# Editing a nanobody against a putative quinol monooxygenase

The target was a putative quinol monooxygenase from Phyllobacteriaceae, possibly a single domain of it.

Target sequence: MTSTVGWFIQAEIRSGKLDALKDLISEMCARSRDNEPGTIAYEWLISADGTTGHLHERYADSDAALTHLASFGENFAERFMPLVGALNMSVYGSPSEALSRELADMEPVYFEKVDGFAR

The site was mostly helical, mixing hydrophobic and charged side chains. The binder was a 122-residue nanobody, numbered sequentially rather than by an antibody scheme.

Starting design: QVQLVESGGGSAQPGGSLRLSCAVSGSTFRIIAVGWFRQAPGKQRELVARISVRILYLNYADSVKGRFTISRDNGWNTVYLQSNSLKPEDSAVYYCNVLENRGSDSEGVDYWGQGTQVTVSS

Here is the predicted structure of the unmutated complex.
Amino acid sequence: MTSTVGWFIQAEIRSGKLDALKDLISEMCARSRDNEPGTIAYEWLISADGTTGHLHERYADSDAALTHLASFGENFAERFMPLVGALNMSVYGSPSEALSRELADMEPVYFEKVDGFAR
Amino acid sequence: QVQLVESGGGSAQPGGSLRLSCAVSGSTFRIIAVGWFRQAPGKQRELVARISVRILYLNYADSVKGRFTISRDNGWNTVYLQSNSLKPEDSAVYYCNVLENRGSDSEGVDYWGQGTQVTVSS
């Protein structure tokens, strides 16, 4: 059984911040792509009206997810959080206790994996 | 080992302000979250405000939203609670709290300060 974990985040984009968010998204994607082999998927999508962002993430395991969160905190969190409003999170798989503690204040809804694949 | 020392408590009039500070020493890379709790006489200790270190997510109790602001310095050596528009119901001992992952990845540990009294006259 794989120990992969992932999550979906829906983010409200603050008025006037869309272009800044798109620029930051480009930096975040590049850093994870270039430095995080355990980050299997990292996809940002923006609604047609530019008010809502969707972020889909998948990690090889909870340690890979924790590595990503540490990098996000160090490099991006202070620039990211002023660009967004409400955040809603759904967590997939079987996160470790350490990962769950890191995410707890966001009050995620947890979903257990039943079946699936990705290439 | 994390050590916490609160300051800034005292008396205030309704509608007034106080700024609480918590000196955090002995910090490691394993701190998950820092925050403030409070306990009034005869009541359970309750969350006031908390910030996650990795995500910078802010969590406030409903009773203080819009009135209180948690913040910190760049090094996480000091955590602040700016308490505005104070009400008699805010009277309590306020405690600084740090949640840390310690040793093994599955072990979380809470550290608490000694507390600082906030009294809002009725």
């Amino acid at each position: 059984m794989t120990s992969t974990v992932g999550w979906f985040i829906q983010a409200e984009i603050r008025s006037g911040k869309l272009d800044a968010l798109k620029d930051l998204i480009s930096e975040m994607c590049a850093r994870s792509r270039d430095n995080e082999p355990g980050t299997i998927a990292y996809e940002w999508l923006i609604s047609a009206d530019g008010t809502t962002g969707h972020l889909h993430e998948r990690y090889a395991d909870s340690d890979a997810a924790l590595t990503h969160l540490a990098s996000f905190g160090e490099n991006f969190a202070e620039r990211f959080m002023p660009l967004v409003g409400a955040l809603n999170m759904s967590v997939y798989g079987s996160p470790s206790e350490a990962l769950s503690r890191e995410l707890a204040d966001m009050e995620p809804v947890y979903f257990e994996k039943v079946d699936g694949f990705a290439r | 080992q994390v050590q916490l020392v609160e300051s800034g408590g005292g008396s205030a009039q309704p509608g007034g302000s106080l700024r609480l500070s918590c000196a955090v020493s002995g910090s490691t890379f394993r701190i998950i979250a820092v925050g403030w709790f409070r306990q009034a006489p005869g009541k359970q200790r309750e969350l006031v405000a908390r910030i996650s270190v990795r995500i910078l997510y802010l969590n406030y109790a409903d009773s203080v939203k819009g009135r209180f602001t948690i913040s910190r310095d760049n090094g996480w050596n000091t955590v602040y609670l700016q308490s505005n528009s104070l009400k008699p119901e805010d009277s309590a001992v306020y405690y600084c709290n740090v949640l840390e992952n310690r040793g093994s990845d599955s072990e979380g540990v809470d550290y608490w300060g000694q507390g600082t009294q906030v009294t809002v006259s009725s």

At the start, binder residues 54–57 in CDR2 lay against target L69, A70, A77, E78, M81, L87, D105 and M106. Binder R50 and R72 formed salt bridges with target D105 and E78, respectively, while CDR1 and CDR3 met target R101. All structures and binding verdicts here come from computation, not experiment.

## Round 1: F29→S and I55→L

F29→S with I55→L was expected to improve binding. Binder position 29 in CDR1 had no stable target contact either way. In CDR2, I55 had rested on target M81 and M106, whereas L55 rested on F72 and M106. Leucine may have fitted this hydrophobic patch better, though neither edit was isolated. The pair became the current lead.

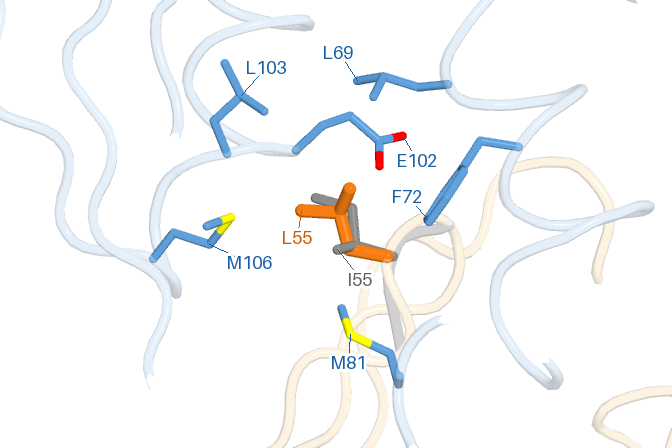
I55→L near target F72, M81 and M106, with the old side chain gray, the new one orange and target residues blue. In every panel, a dashed line is a polar contact in that particular model; a bond that most other predictions lack is treated as absent in the text.

## Round 2: E107→P

Taken on its own, E107→P appeared to disfavor predicted binding. In CDR3, glutamate had grazed target R101, and proline grazed E97 and R101. Binder G103 gained a backbone hydrogen bond to target R101, so the contacts did not explain the loss. The edit was dropped.

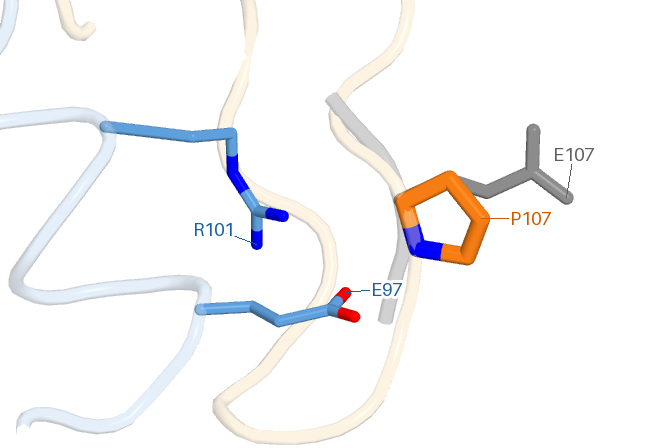
E107→P beside target E97 and R101.

## Round 3: N101→D

For N101→D, the computed result was a large loss relative to the current lead. Binder N101 had touched target A98 and hydrogen-bonded to target R101. Aspartate made a salt bridge with that arginine but lost the A98 contact, and binder E107 now sat near target E97, a like charge. Extra negative charge may have suited this acid-flanked spot poorly, despite new CDR2 contacts. Asparagine stayed.

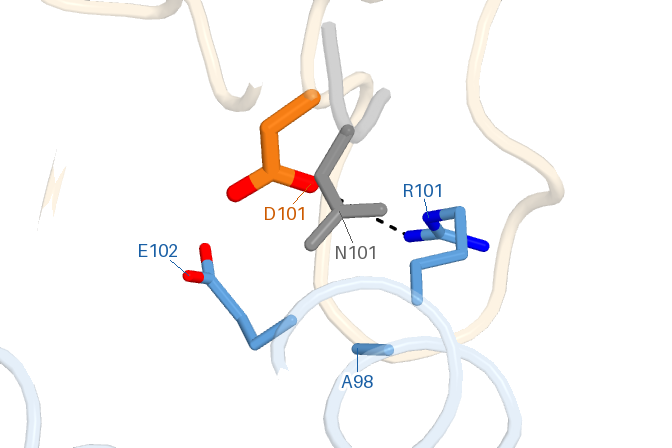
N101→D among target A98, R101 and E102.

## Round 4: R54→G and N101→R

The predicted verdict on R54→G with N101→R was destabilizing for binding. Glycine gave up binder R54's packing against target L69 and A70, making backbone hydrogen bonds to G73 and E102 instead. The new binder arginine left target A98 and R101 for L66 and a salt bridge with D63. The pose shifted, and binder Y57 lost target L87. The new bonds apparently did not repay those losses, and neither edit was kept.

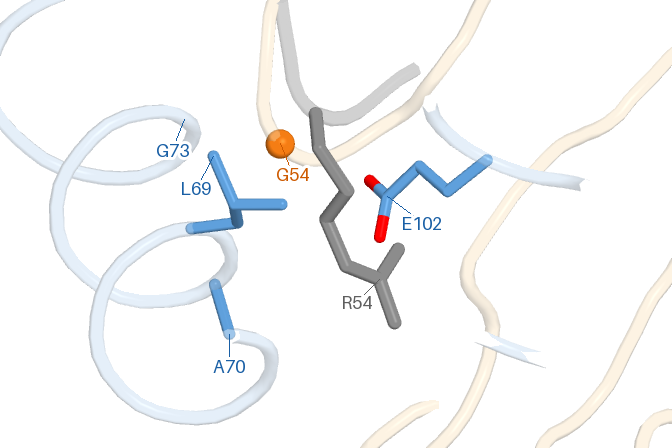
R54→G beside target L69, A70, G73 and E102.

## Round 5: L55→I and L56→D

The L55→I, L56→D variant was predicted to bind far less tightly than the current lead. It had no reliable pose. Isoleucine had been tolerated at binder position 55 in the starting design, so suspicion fell on aspartate, which replaced a leucine lying against target A77 and the acidic E78. Both leucines stayed.

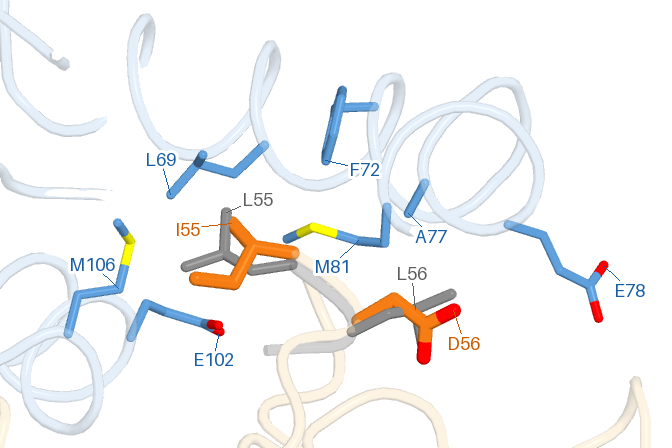
L55→I and L56→D overlaid on the earlier pose, near target F72, A77, E78 and M106.

## Round 6: L55→Y and G108→T

L55→Y with G108→T was expected to weaken binding greatly. No dependable complex emerged. Tyrosine may have been too bulky for leucine's place against target F72 and M106, or threonine may have constrained CDR3 where glycine had skimmed target R101. The pair was discarded.

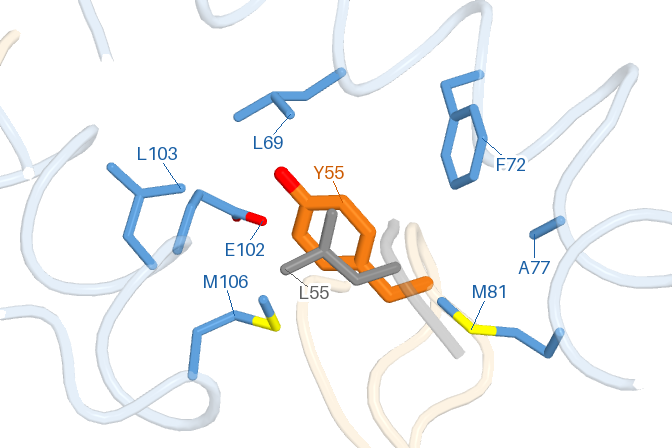
L55→Y near target F72, M81 and M106.

## Round 7: I32→V

By itself, I32→V appeared to favor binding in the model. This CDR1 residue lay against target R101 and E102 both before and after. Valine, one carbon smaller, may have sat more comfortably against those long side chains, but the unchanged contacts gave no clear reason. The variant became the current lead.

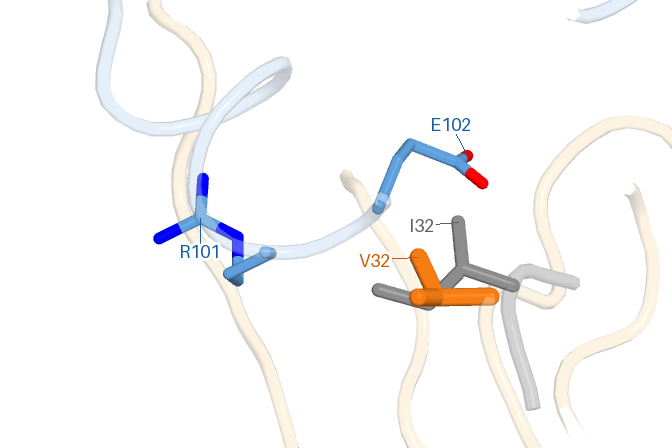
I32→V against target R101 and E102.

## Round 8: E107→P

When E107→P was examined on the V32 background, the computed result was rough parity with the current lead. Proline again only brushed target E97 and R101. Binder N101 gained a hydrogen bond to target E102, and binder S104 bonded backbone to backbone with target E97 and A98. These additions brought no clear benefit, and the edit was not adopted.

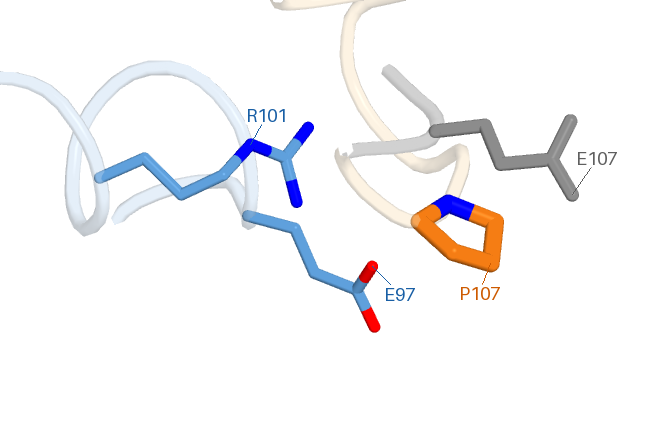
E107→P near target E97 and R101.

## Round 9: S106→Y and G108→Y

S106→Y with G108→Y was predicted to be strongly destabilizing for binding. The variant could not be placed with confidence. Binder S106 had made a backbone hydrogen bond to target R101, with binder G108 at that arginine's edge. Two aromatic rings plausibly crowded this closely approaching loop. Neither was retained.

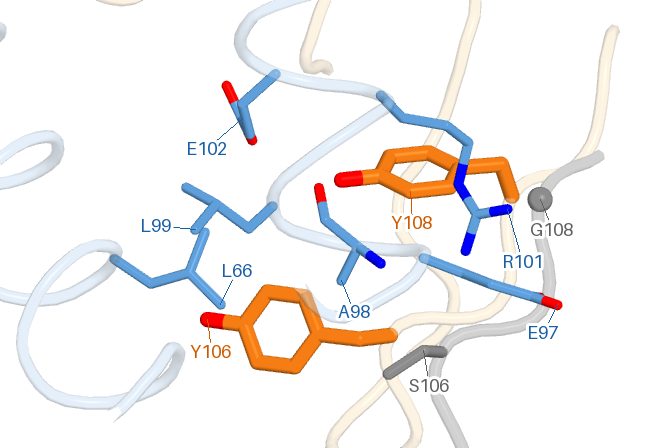
S106→Y and G108→Y overlaid on the earlier pose, near target E97, A98, R101 and E102.

## Round 10: R50→H and S52→K

The R50→H, S52→K variant was modelled as binding much less tightly than the current lead. Its pose was unresolved. Binder R50 had formed a salt bridge with target D105, which binder S52 touched lightly. Shorter and mostly uncharged, histidine probably could not maintain that bridge, and a nearby lysine apparently did not compensate. The lead was unchanged.

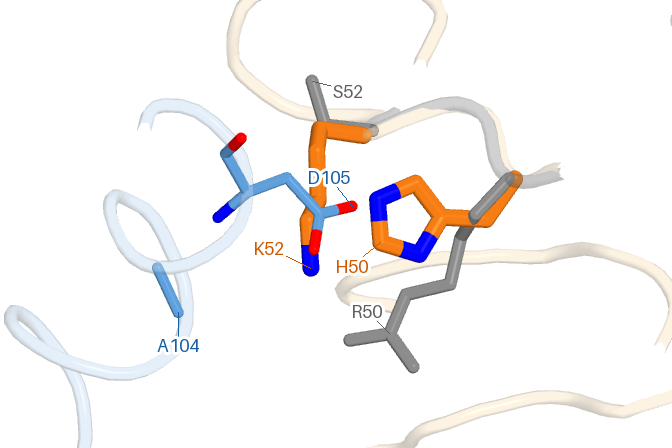
R50→H and S52→K overlaid on the earlier pose, by target A104 and D105.

## Round 11: I31→F and E107→P

I31→F with E107→P was expected to improve binding. In CDR1, I31 had lacked a stable target contact, while F31 just reached target E102. Proline brushed target E97 and R101 as before. Binder N59 gained packing and a hydrogen bond with target D105, and binder N101 bonded to target E102. Since proline alone had been neutral on this lead, the gain seemed to need phenylalanine, alone or in combination. Both edits entered the current lead.

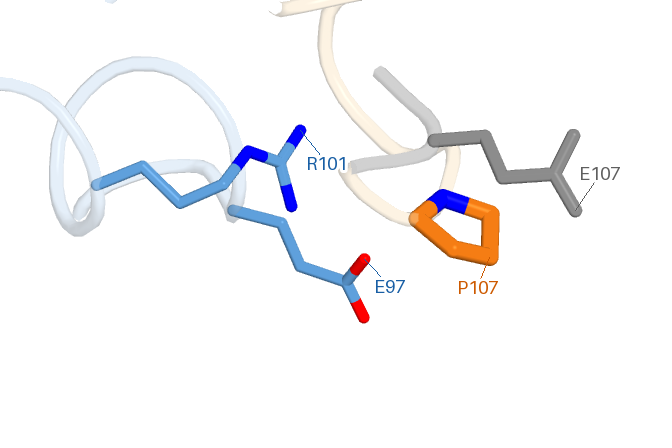
E107→P alongside target E97 and R101.

## Round 12: N59→D and S106→G

Together, N59→D and S106→G appeared to disfavor predicted binding heavily. In CDR2, aspartate turned a hydrogen bond with target D105 into a meeting of like charges. Binder G106 kept the backbone bond to target R101, but binder V32 lost that arginine, and binder R54 and R72 lost salt bridges to target E102 and E78. Repulsion was a plausible cause, though added loop flexibility could not be excluded. Both edits were dropped.

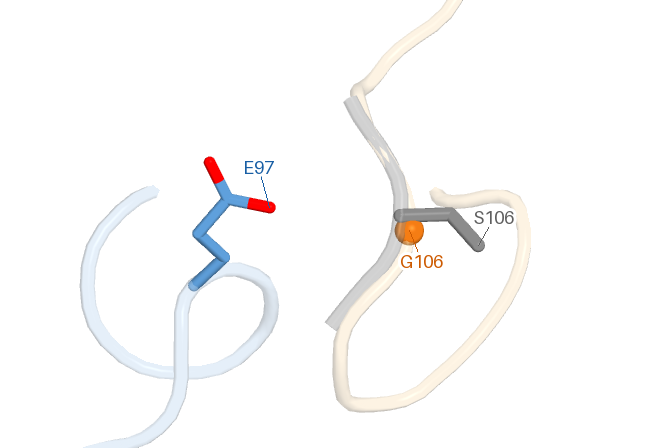
S106→G near target E97.

## Round 13: R54→A and N59→G

For R54→A with N59→G, the computed outcome was a large loss against the current lead. Binder R54 had spanned target L69, A70, G73 and E102, pairing with the last. Alanine touched only L69 and made a backbone bond with G73. Binder G59 lost target D105 entirely. Trimming both side chains likely removed too much CDR2 contact, so both were restored.

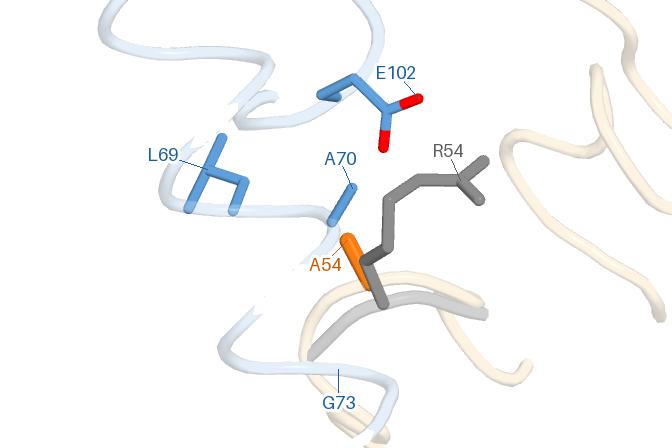
R54→A beside target L69, A70, G73 and E102.

## Round 14: L56→P

The modelled verdict on L56→P was severely destabilizing for binding. Proline left target A77 and E78 for F72, F80 and M81. Its neighbors moved too: binder L55 traded target F72 for L103, and binder Y57 lost target L87. The rigid ring probably distorted CDR2. Leucine stayed.

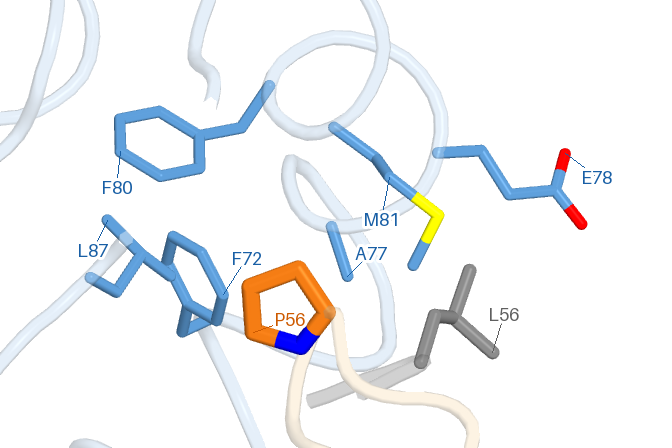
L56→P among target F72, A77, E78, F80 and M81.

## Round 15: R54→L

The R54→L variant was predicted to bind less tightly than the current lead. Leucine preserved packing against target L69, A70 and E102 and made a backbone bond with G73, but could not form the E102 salt bridge. This suggested that arginine's charge mattered as well as its bulk. Arginine stayed.

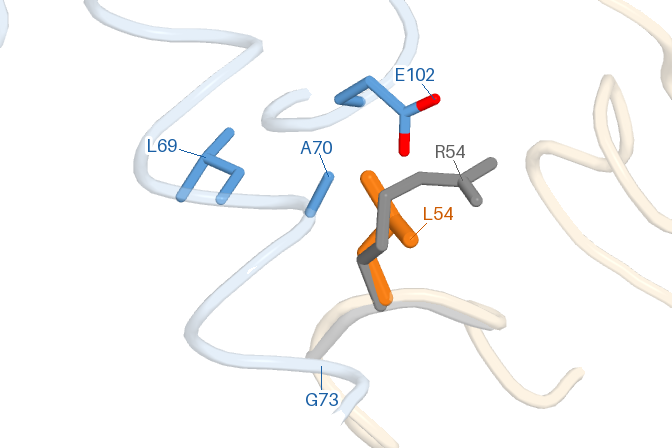
R54→L against target L69, A70, G73 and E102.

## Round 16: L55→R and D105→K

L55→R with D105→K was expected to weaken binding sharply. No trustworthy pose was found. Arginine would have brought charge into the hydrophobic patch at target F72 and M106. Binder D105 in CDR3 had only skimmed target S96 and E97, making position 55 the likelier, though unproven, cause. The pair was discarded.

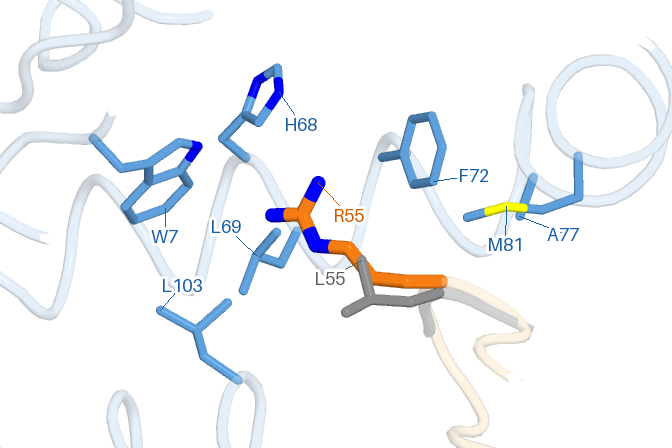
L55→R overlaid on the earlier pose, near target L69, F72, M81 and L103.

## Round 17: G108→R

Alone, G108→R appeared to disfavor computed binding. Glycine had grazed target R101, and the new arginine pressed against it. Binder V32 and L99 lost their contacts with that residue, and binder N59 lost its hydrogen bond to target D105. A bulky, like-charged neighbor probably displaced better partners. Glycine stayed.

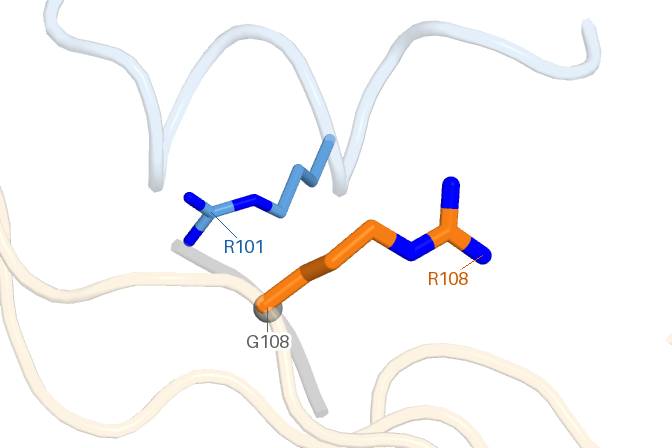
G108→R next to target R101.

## Round 18: L56→V and P107→T

With L56→V and P107→T, the predicted result was a large loss relative to the current lead. Valine reached target A77 but no longer E78. Threonine brushed only target R101, and binder S104 lost its backbone bond to target E97. Shorter reach in CDR2 and a looser CDR3 may both have contributed. Neither edit was kept.

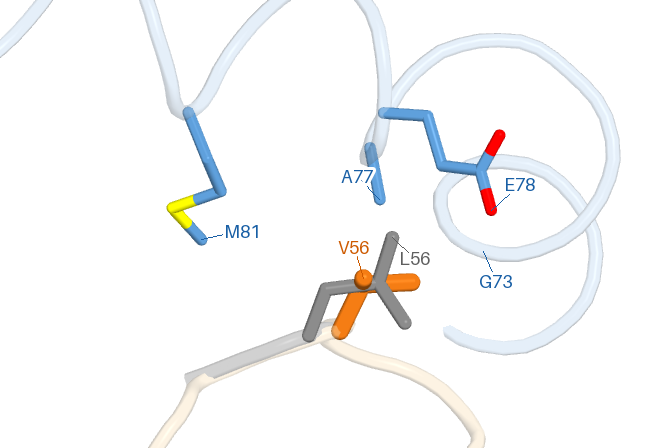
L56→V near target A77, E78 and M81.

## The final design and what the target wants

The round 11 design, carrying F29→S, I31→F, I32→V, I55→L and E107→P, was the best overall. Its modelled interface was confident, and it was predicted to bind far better than the start.

Final design: QVQLVESGGGSAQPGGSLRLSCAVSGSTSRFVAVGWFRQAPGKQRELVARISVRLLYLNYADSVKGRFTISRDNGWNTVYLQSNSLKPEDSAVYYCNVLENRGSDSPGVDYWGQGTQVTVSS

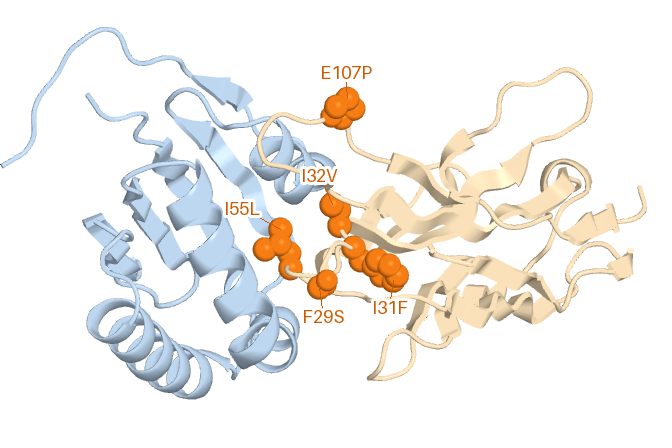
The final complex, with the target pale blue, the binder pale orange and side chains that differ from the start as orange spheres.

The predictions favored a hydrophobic CDR2 core, with binder L55 on target F72 and M106, L56 on A77 and E78, and Y57 on L87 and M106. Around it, binder arginines 50, 54 and 72 paired with target D105, E102 and E78, respectively, although Y57 and R72 were never varied.

Near target R101, the models preferred a compact valine at binder position 32 and small residues at 106 and 108. Neutral asparagines at binder positions 59 and 101 supplied hydrogen bonds. Binder P107 accompanied a gain only alongside F31.

The predictions argued against new acids beside the target's acidic residues, bulk crowding target R101, and shortening binder R54. Charged or aromatic replacements for the CDR2 leucines also fared poorly, as did proline or valine at 56, though most of these lessons rested on paired edits.